How does an antibody grip a surface that is greasy and charged at once? The target here, the DKNYY domain-containing protein from *Stenotrophomonas* (the sequence may be one domain of it), poses that problem. Its site mixes tryptophan, leucine and methionine with arginines and acids, so a binder must cover nonpolar surface without stranding charges. Every structure below is predicted and every verdict on binding is computed from such structures; nothing is measured.

Target sequence: MKHCRRGDQLQGVPEDPLYAVDDGNVYCDGKPLPGVDRASWRLLGGYFSGDGSRVYHLERKLQRVDAATWRWLEGSWSRDATQLFTMHLVGKDAGVRALHGFE

Starting antibody, heavy-chain then light-chain variable domain: VH: EVKLQESGGGLVQPGGSLKLSCATSGFTEDIYIMYWVRQTPEKRLEWVAYILSDVDITYYPDTVKGRFTISRDNAKNTLYLQMSRLKSEDTAMYYCARSDGGIPLYYWGQGTTVTVSS VL: DIVLTQSPSSLSASLGDTITITCHASQNVRRGLSWYQQKPGNIPKLLIYKASSLQTGVPSRFSGSGSGTGFTLTISSLQPEDIATYYCQQDLPMSLTFGGGTKLEIK

Predicted starting complex, target first:
């Protein structure tokens, strides 16, 4: 583990500059990932990241996901053992959730 | 080397049908999205279909839903666009495209022209 | 559907200039915004993805910025090969939409 000088508490993530981290939190585009375990957090592909127990699409936690079987497919598409997830836009309340009523 | 090559374009009357093909080669990823994107004579770009390779989920904008069908044949490494009930508004250069590493429309073919005219 | 509005629709500039092109999204697309270059007679080519990430092989004089609903493509030190039409495109939701394009001419 490498410590930076005091002025470097918030650090960009080299693999994806949308993300930044400090000792206890992860941020996407300046917004914290709710409940994230900073120590185990990693990028998972596309706009996804996770900590082994939680999966995030950008700054939002996926609900009702089986994190142990979850995998990224492509873009905002992902799945777990029983569900297929994609991004829905409904005004200002867009979010990734299980596919329902789509082909 | 990654290659995408469209074929099957041509002149067709309104109400007609046409099936486009896109030959693919040189890809190494197992999961990807294939797209059909068209460019109108006014140079506007419009997405018209995609298919997610792993689960074969297809998706279309309302402008073509019910008239166009995207499909693929993995044994032939070929993507298709079946177009039916064609309208003059469907006149465009049709490109196939493919995602790479979470980036949509990363690879583009050369295009095939569809002209819907009486 | 998300509407992307590009400004300006056309632009004339001199070699060596710095220019900006804007793209406004009708809904928050966060950083799911890409920029494409289409030179005359050619197919579109990806320049920038995730609003600001430069595609491999693209000169560093191209840069992108913005998030949410407002995005900018900046081209510095304009070169003759930059004559093209530029398109923004959003990819965050299931649907994809493009801006109307900005035609760049060099006088």
């Amino acid at each position: 583990m490498k410590h930076c000088r005091r002025g470097d508490q918030l650090q960009g993530v080299p693999e994806d500059p949308l993300y930044a981290v400090d000792d206890g939190n992860v941020y996407c585009d300046g917004k914290p990932l709710p409940g994230v375990d900073r120590a185990s957090w990693r990028l998972l592909g596309g706009y996804f990241s996770g900590d082994g127990s939680r999966v995030y699409h950008l700054e939002r936690k996926l609900q009702r996901v089986d994190a142990a079987t979850w995998r990224w497919l492509e873009g905002s598409w992902s799945r777990d053992a029983t569900q297929l997830f994609t991004m829905h836009l409904v005004g200002k309340d867009a979010g990734v959730r299980a596919l329902h009523g789509f082909e | 080397e990654v290659k995408l090559q469209e074929s099957g374009g041509g002149l067709v009357q309104p109400g007609g049908s046409l099936k486009l093909s896109c030959a693919t080669s040189g890809f190494t990823e197992d999961i990807y999205i294939m797209y059909w994107v068209r460019q109108t004579p006014e140079k506007r770009l419009e997405w018209v279909a995609y298919i997610l390779s792993d689960v074969d989920i297809t998706y279309y904008p309302d402008t073509v839903k019910g008239r166009f069908t995207i499909s693929r044949d993995n044994a032939k490494n070929t993507l298709y666009l079946q177009m039916s009930r064609l309208k003059s508004e469907d006149t465009a250069m049709y490109y196939c495209a493919r995602s790479d590493g979470g980036i949509p429309l990363y690879y583009w073919g050369q295009g095939t022209t569809v002209t819907v005219s009486s | 559907d998300i509407v992307l509005t590009q400004s300006p629709s056309s632009l004339s500039a001199s070699l060596g200039d710095t220019i900006t092109i804007t793209c406004h999204a009708s809904q928050n697309v966060r950083r799911g915004l890409s920029w494409y270059q289409q030179k005359p007679g050619n197919i579109p080519k990806l320049l920038i993805y995730k609003a600001s990430s430069l595609q491999t092989g693209v000169p560093s004089r191209f840069s992108g910025s913005g998030s949410g609903t407002g995005f900018t493509l900046t081209i510095s030190s304009l070169q003759p090969e930059d004559i093209a039409t530029y398109y923004c495109q959003q990819d965050l939701p299931m649907s994809l939409t493009f801006g109307g394009g900005t035609k760049l001419e060099i006088k």

Numbering runs sequentially along each chain. At the start, heavy-chain Tyr50, Leu52 and Ile57 lie against target Trp77, while heavy-chain Asp54 forms salt bridges with target Arg71 and Arg79. Light-chain Arg30 and Arg31 pair with target Glu59 and Asp29. Each mutant is compared with the template, meaning the best design so far.

The first mutant carries two CDR-H2 mutations, heavy-chain Leu52 to Arg and Tyr59 to Asp. Together these changes are predicted to hurt binding badly. In the template, Leu52 rests against target Leu73 and Trp77, while Tyr59 has no steady contact. The mutant's pose is too uncertain to read new contacts. A likely factor is the charged Arg replacing a nonpolar side chain beside Leu and Trp. The template stays.

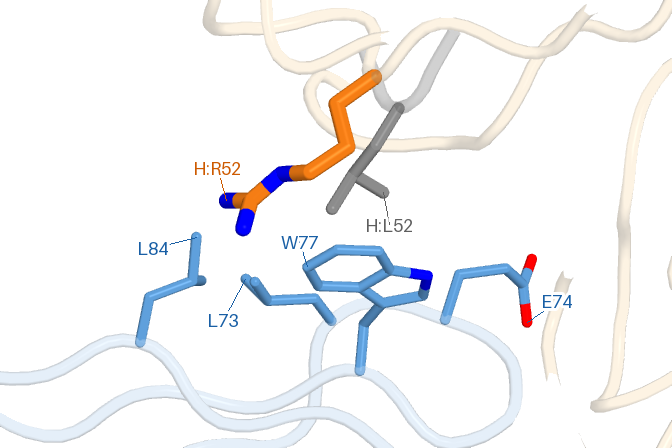
Heavy-chain Leu52 to Arg, laid onto the earlier design's pose, with the old side chain gray, the new one orange, and target Leu73, Glu74, Trp77 and Leu84 blue. These views use one predicted model apiece and draw its polar contacts as dashes; the text goes by what most predictions agree on, which may be fewer bonds.

Next come heavy-chain Leu105 to Phe, in CDR-H3, and light-chain Met94 to Pro, in CDR-L3. On the target: probable improvement. Residue 105 touches nothing steadily before or after. Met94 sits against target Trp77 and Thr86; Pro94 keeps Trp77 and exchanges Thr86 for Met87. Heavy-chain Tyr59 also gains contact with Trp77. Pro probably suits this spot because it remains nonpolar, though the pair is not separated. This mutant becomes the template.

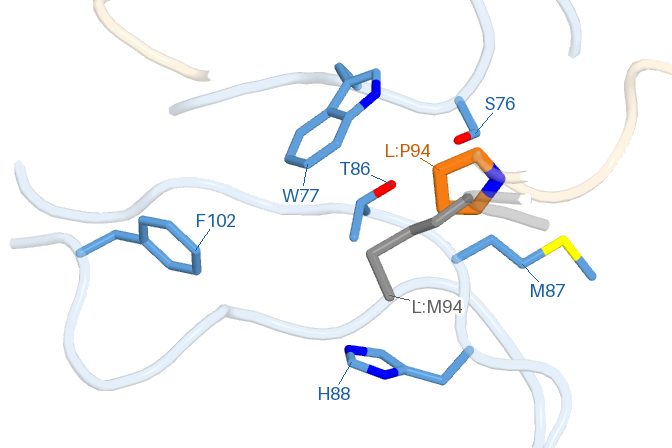
Light-chain Met94 to Pro, with target Ser76, Trp77, Thr86, Met87, His88 and Phe102.

The next mutant combines heavy-chain Asp54 to Glu, in CDR-H2, with light-chain Leu92 to Phe, in CDR-L3. The predicted consequence: weakened binding. Glu54 keeps the salt bridge with target Arg71, adds one with Arg79 and touches Leu73. Phe92 holds Met87 but trades Tyr47 for Leu89 and Ala94. Meanwhile light-chain Pro94 loses Trp77 and Met87, and heavy-chain Tyr50 loses its hydrogen bond to Trp77. The larger Phe may disturb its neighbors. The template stays.

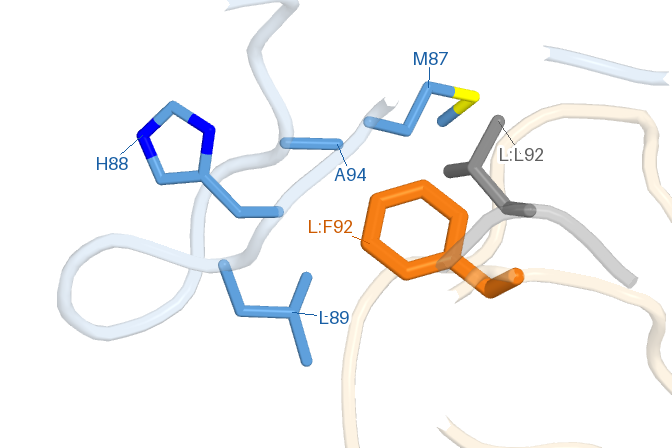
Light-chain Leu92 to Phe, with the old binder laid onto the new pose and target Met87, His88, Leu89 and Ala94 shown.

Now heavy-chain Ile33 to Glu, in CDR-H1, joins heavy-chain Leu52 to Gly, in CDR-H2. The complex formed by the target and this mutant is likely much looser than with the template. Ile33 normally lies against target Glu74, and Leu52 against Trp77. No trustworthy pose emerges for the mutant. Placing an acid near the target's own Glu74 plausibly causes repulsion, but losing the Leu52 side chain may matter as much. The template stays.

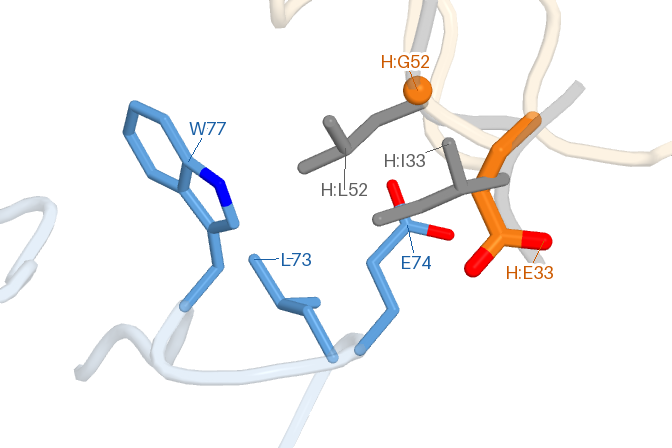
Heavy-chain Ile33 to Glu and Leu52 to Gly, with target Leu73, Glu74 and Trp77.

Two more CDR-H2 mutations follow, heavy-chain Ile57 to Glu and Tyr59 to His. The combined change is predicted to hurt binding. Glu57 still reaches target Trp77 and Leu84 but loses Phe102; His59 keeps Trp77. Light-chain Pro93 gains Ser76 and Trp77, while Pro94 loses Trp77 and Met87. A charged Glu is probably a poor match for the nonpolar surface that Ile57 covers. The template stays.

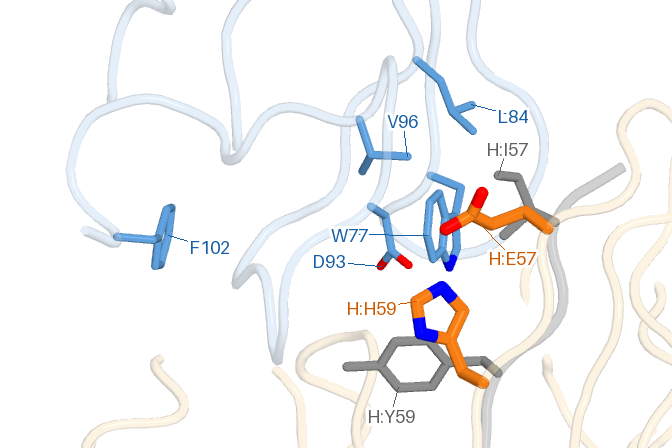
Heavy-chain Ile57 to Glu and Tyr59 to His, with target Trp77, Leu84, Asp93, Val96 and Phe102.

The next pair is heavy-chain Glu29 to Phe, in CDR-H1, and light-chain Pro94 to Glu, in CDR-L3. On the target: probable impairment, and a large one. Glu29 has no steady contact in the template, whereas Pro94 rests against target Trp77 and Met87. The new pose is too uncertain to interpret. Putting a charge on that nonpolar patch is a plausible cause, though Phe29 cannot be excluded. The template stays.

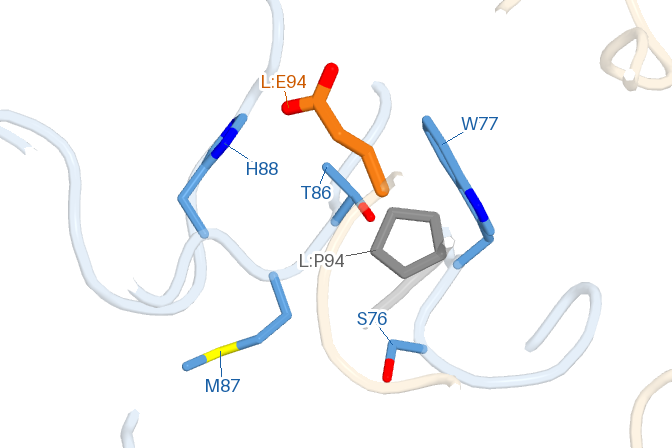
Light-chain Pro94 to Glu, with target Ser76, Trp77, Thr86, Met87 and His88.

Heavy-chain Ile33 to Arg, in CDR-H1, is now paired with light-chain Pro94 to Met, which restores the starting residue in CDR-L3. The predicted consequence: weakened binding. Arg33 stays against target Glu74 and adds Trp77, but no salt bridge appears. Met94 makes only slight contact with Thr86, Met87, His88 and Leu99. The pose shifts, costing heavy-chain Ile57 its contact with Leu84 and light-chain Asp91 its hydrogen bond to Tyr47. Opposite charge near Glu74 apparently does not make up for these losses. The template stays.

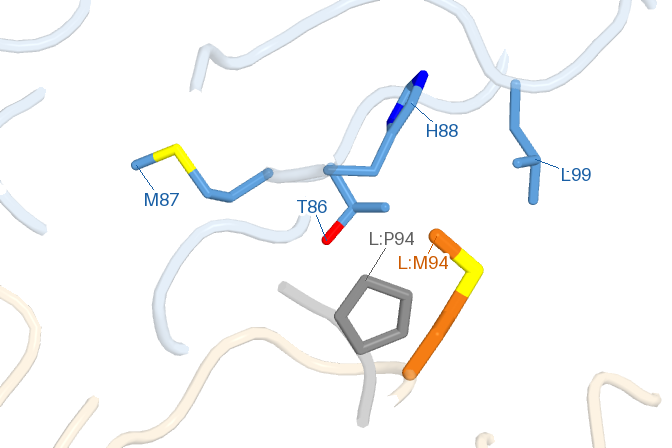
Light-chain Pro94 to Met, with the old binder laid onto the new pose and target Thr86, Met87, His88 and Leu99 shown.

A gentler pair is heavy-chain Ile33 to Val, in CDR-H1, with light-chain Gln27 to Ser, in CDR-L1. The complex formed by the target and this mutant is likely looser than with the template. Val33 still meets target Glu74, and residue 27 grazes Leu89 in both versions. Yet the pose shifts: heavy-chain Ile57 loses Trp77 and Leu84, and Tyr50 loses its hydrogen bond to Trp77, although Tyr35 gains one to Glu74. The smaller Val may support the pose less well. The template stays.

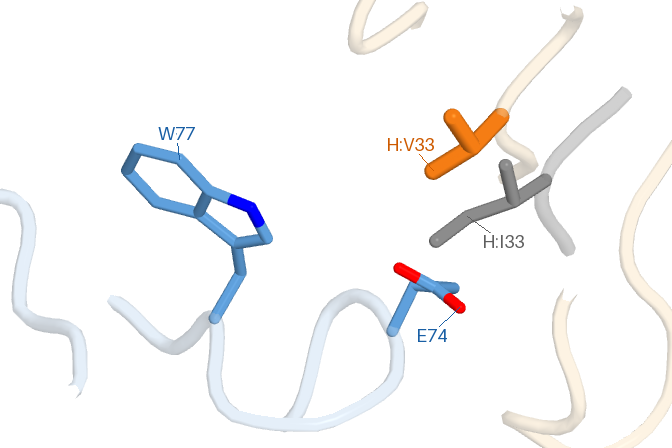
Heavy-chain Ile33 to Val, with target Glu74 and Trp77.

Two conservative CDR-H2 mutations come next, heavy-chain Leu52 to Ile and Ile57 to Val. This double change is predicted to hurt binding. Ile52 keeps target Trp77 and gains Leu84, but Val57 gives up Trp77, Leu84 and Phe102 for His100 alone. As the pose shifts, heavy-chain Asp54 loses its salt bridge with Arg71, and Gly102 its backbone hydrogen bond to Glu74. Nonpolar character alone seems insufficient here; side-chain size and shape probably count too. The template stays.

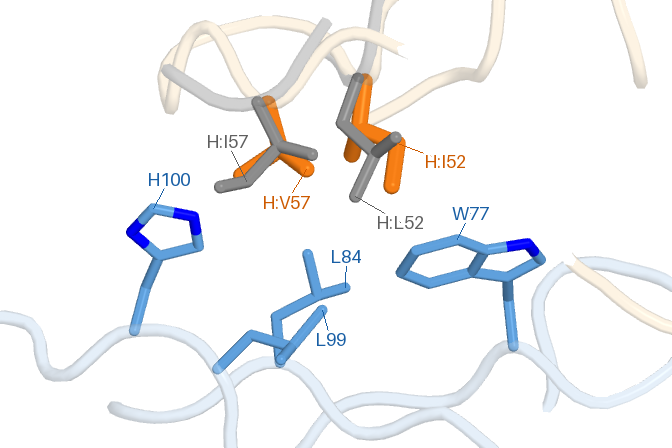
Heavy-chain Leu52 to Ile and Ile57 to Val, with the old binder laid onto the new pose and target Trp77, Leu84, Leu99 and His100 shown.

On the light chain, Arg30 to Ser, in CDR-L1, accompanies Leu92 to Tyr, in CDR-L3. On the target: probable impairment, again large. Arg30 has a salt bridge with target Glu59 and touches Leu58; Ser30 instead hydrogen-bonds to Asp16 and meets Leu18. Tyr92 keeps Tyr47, adds Leu18 and Leu58, and loses Met87. The shifted pose also breaks heavy-chain Asp54's salt bridge with Arg71. Small, neutral Ser probably cannot replace what Arg30 offers Glu59. The template stays.

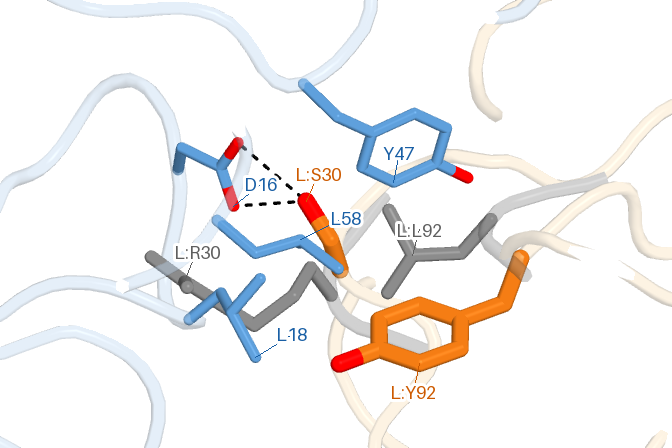
Light-chain Arg30 to Ser and Leu92 to Tyr, with the old binder laid onto the new pose and target Asp16, Leu18, Tyr47 and Leu58 shown.

Heavy-chain Asp54 to Glu returns in CDR-H2, this time with light-chain Pro93 to Ser, in CDR-L3. The predicted consequence: strengthened binding. Glu54 preserves the acid's salt bridge with target Arg71, and Ser93 still lies against Leu89. The one recorded gain is a hydrogen bond from light-chain Asn28 to Asp29. These small differences do not settle which mutation helps. This mutant becomes the template.

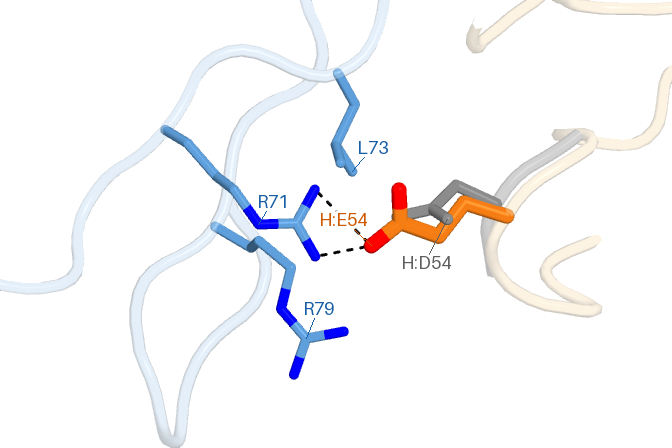
Heavy-chain Asp54 to Glu, with target Arg71, Leu73 and Arg79.

Light-chain Arg31 to Tyr, in CDR-L1, is joined by light-chain Leu92 to Phe, in CDR-L3. The complex formed by the target and this mutant is likely much looser than with the template. Tyr31 keeps target Leu18 but loses Pro17. Phe92 keeps Leu58 and Met87, exchanging Tyr47 for His57. The hydrogen bond between light-chain Asn28 and Asp29 disappears, while Gly32 gains a backbone one to Tyr47. These modest changes do not explain so large a drop. The template stays.

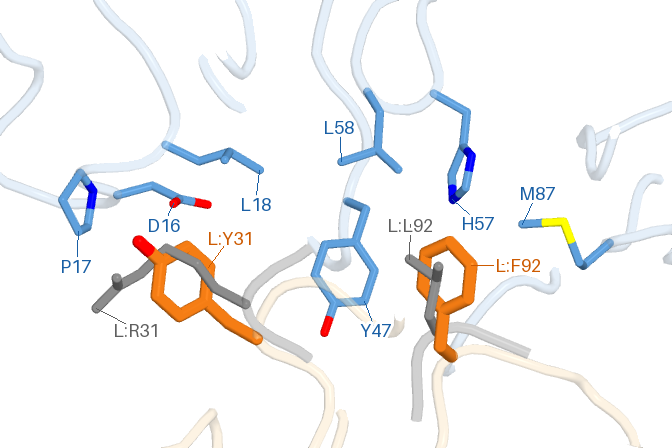
Light-chain Arg31 to Tyr and Leu92 to Phe, with target Asp16, Pro17, Leu18, Tyr47, His57, Leu58 and Met87.

Heavy-chain Leu52 to Pro, in CDR-H2, is combined with Asp100 to Gly, in CDR-H3. The pair is predicted to hurt binding badly. Leu52's contact with target Trp77 vanishes, as does Asp100's slight touch on Glu74; heavy-chain Ile31 gains only Arg71. Losing nonpolar cover over Trp77 is the likelier cause, though the two mutations are not tested apart. The template stays.

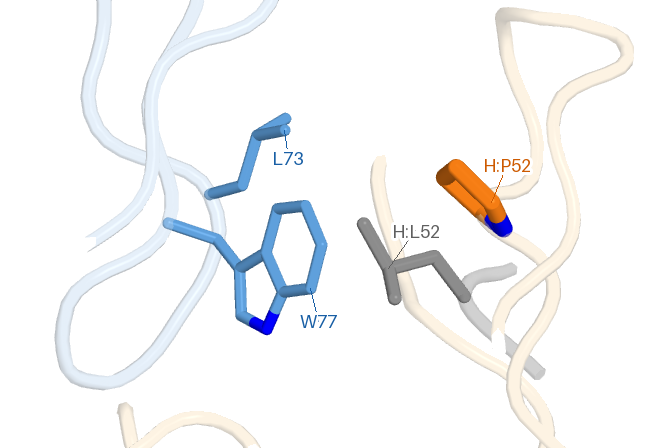
Heavy-chain Leu52 to Pro, with target Leu73 and Trp77.

Two CDR-L1 mutations follow, light-chain Val29 to Ile and Arg30 to Tyr. On the target: probable improvement. Residue 29 has no steady contact in either version. Arg30 touches target Leu18 and Leu58 and forms salt bridges with Asp29 and Glu59. Tyr30 gives up those salt bridges but lies against all four residues and hydrogen-bonds to Glu59. An aromatic side chain with a polar group plausibly suits this mixed surface. This mutant becomes the template.

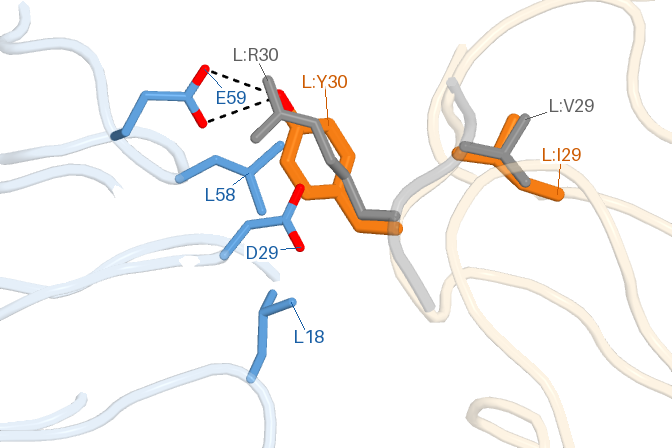
Light-chain Val29 to Ile and Arg30 to Tyr, with target Leu18, Asp29, Leu58 and Glu59.

Finally, light-chain Tyr30 to Phe, in CDR-L1, meets Leu92 to Val, in CDR-L3. The predicted consequence: weakened binding. Phe30 keeps all four of Tyr30's packing partners but loses the hydrogen bond to target Glu59. Val92 keeps Tyr47 but loses Met87 and the backbone hydrogen bond to Ser76. Phe's missing hydroxyl and Val's smaller size are both plausible causes. The template stays.

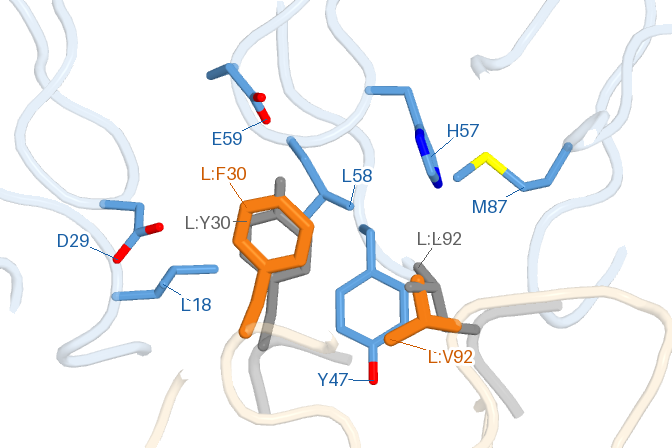
Light-chain Tyr30 to Phe and Leu92 to Val, with target Leu18, Asp29, Tyr47, His57, Leu58, Glu59 and Met87.

The overall best is therefore the mutant that introduced light-chain Ile29 and Tyr30, predicted to bind far better than the starting antibody. It also carries heavy-chain Glu54 and Phe105, and light-chain Ser93 and Pro94.

Final design, heavy-chain then light-chain variable domain: VH: EVKLQESGGGLVQPGGSLKLSCATSGFTEDIYIMYWVRQTPEKRLEWVAYILSEVDITYYPDTVKGRFTISRDNAKNTLYLQMSRLKSEDTAMYYCARSDGGIPFYYWGQGTTVTVSS VL: DIVLTQSPSSLSASLGDTITITCHASQNIYRGLSWYQQKPGNIPKLLIYKASSLQTGVPSRFSGSGSGTGFTLTISSLQPEDIATYYCQQDLSPSLTFGGGTKLEIK

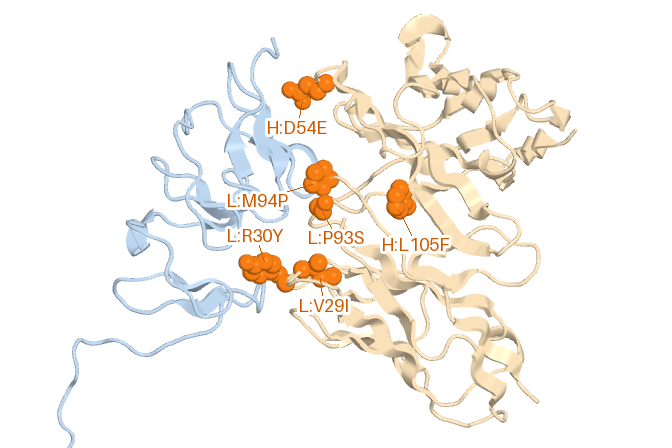
The whole final complex, with the target pale blue, the binder pale orange, and the side chains that differ from the start as orange spheres.

What does this target want from a binder? The predictions favor a nonpolar heavy-chain center over target Trp77. Leu52 is the clearest case: Arg, Gly, Pro and even Ile all appear in weaker mutants, though always with a partner mutation. Ile33 and Ile57 also look best left alone, since both charged and smaller nonpolar replacements accompany losses. Tyr59, against Trp77, is worth keeping, with less certainty.

Around that center, charge needs an answer. An acid at heavy-chain 54 suits target Arg71 and Arg79; Glu appears in one weaker and one stronger mutant, so its advantage over Asp is unproven. Heavy-chain Ser99, which hydrogen-bonds to Glu74, is never varied.

On the light chain, the predictions favor Tyr at position 30, where it combines broad contact with a hydrogen bond to Glu59. They favor compact, nonpolar Pro at 94, against Trp77 and Met87, over Glu or Met. Leu92 is best kept, as Phe, Tyr and Val all occur in weaker mutants. Arg31 deserves caution after its single, paired test. Above all, avoid placing charge on the nonpolar patch, and do not assume that a similar side chain will fit equally well.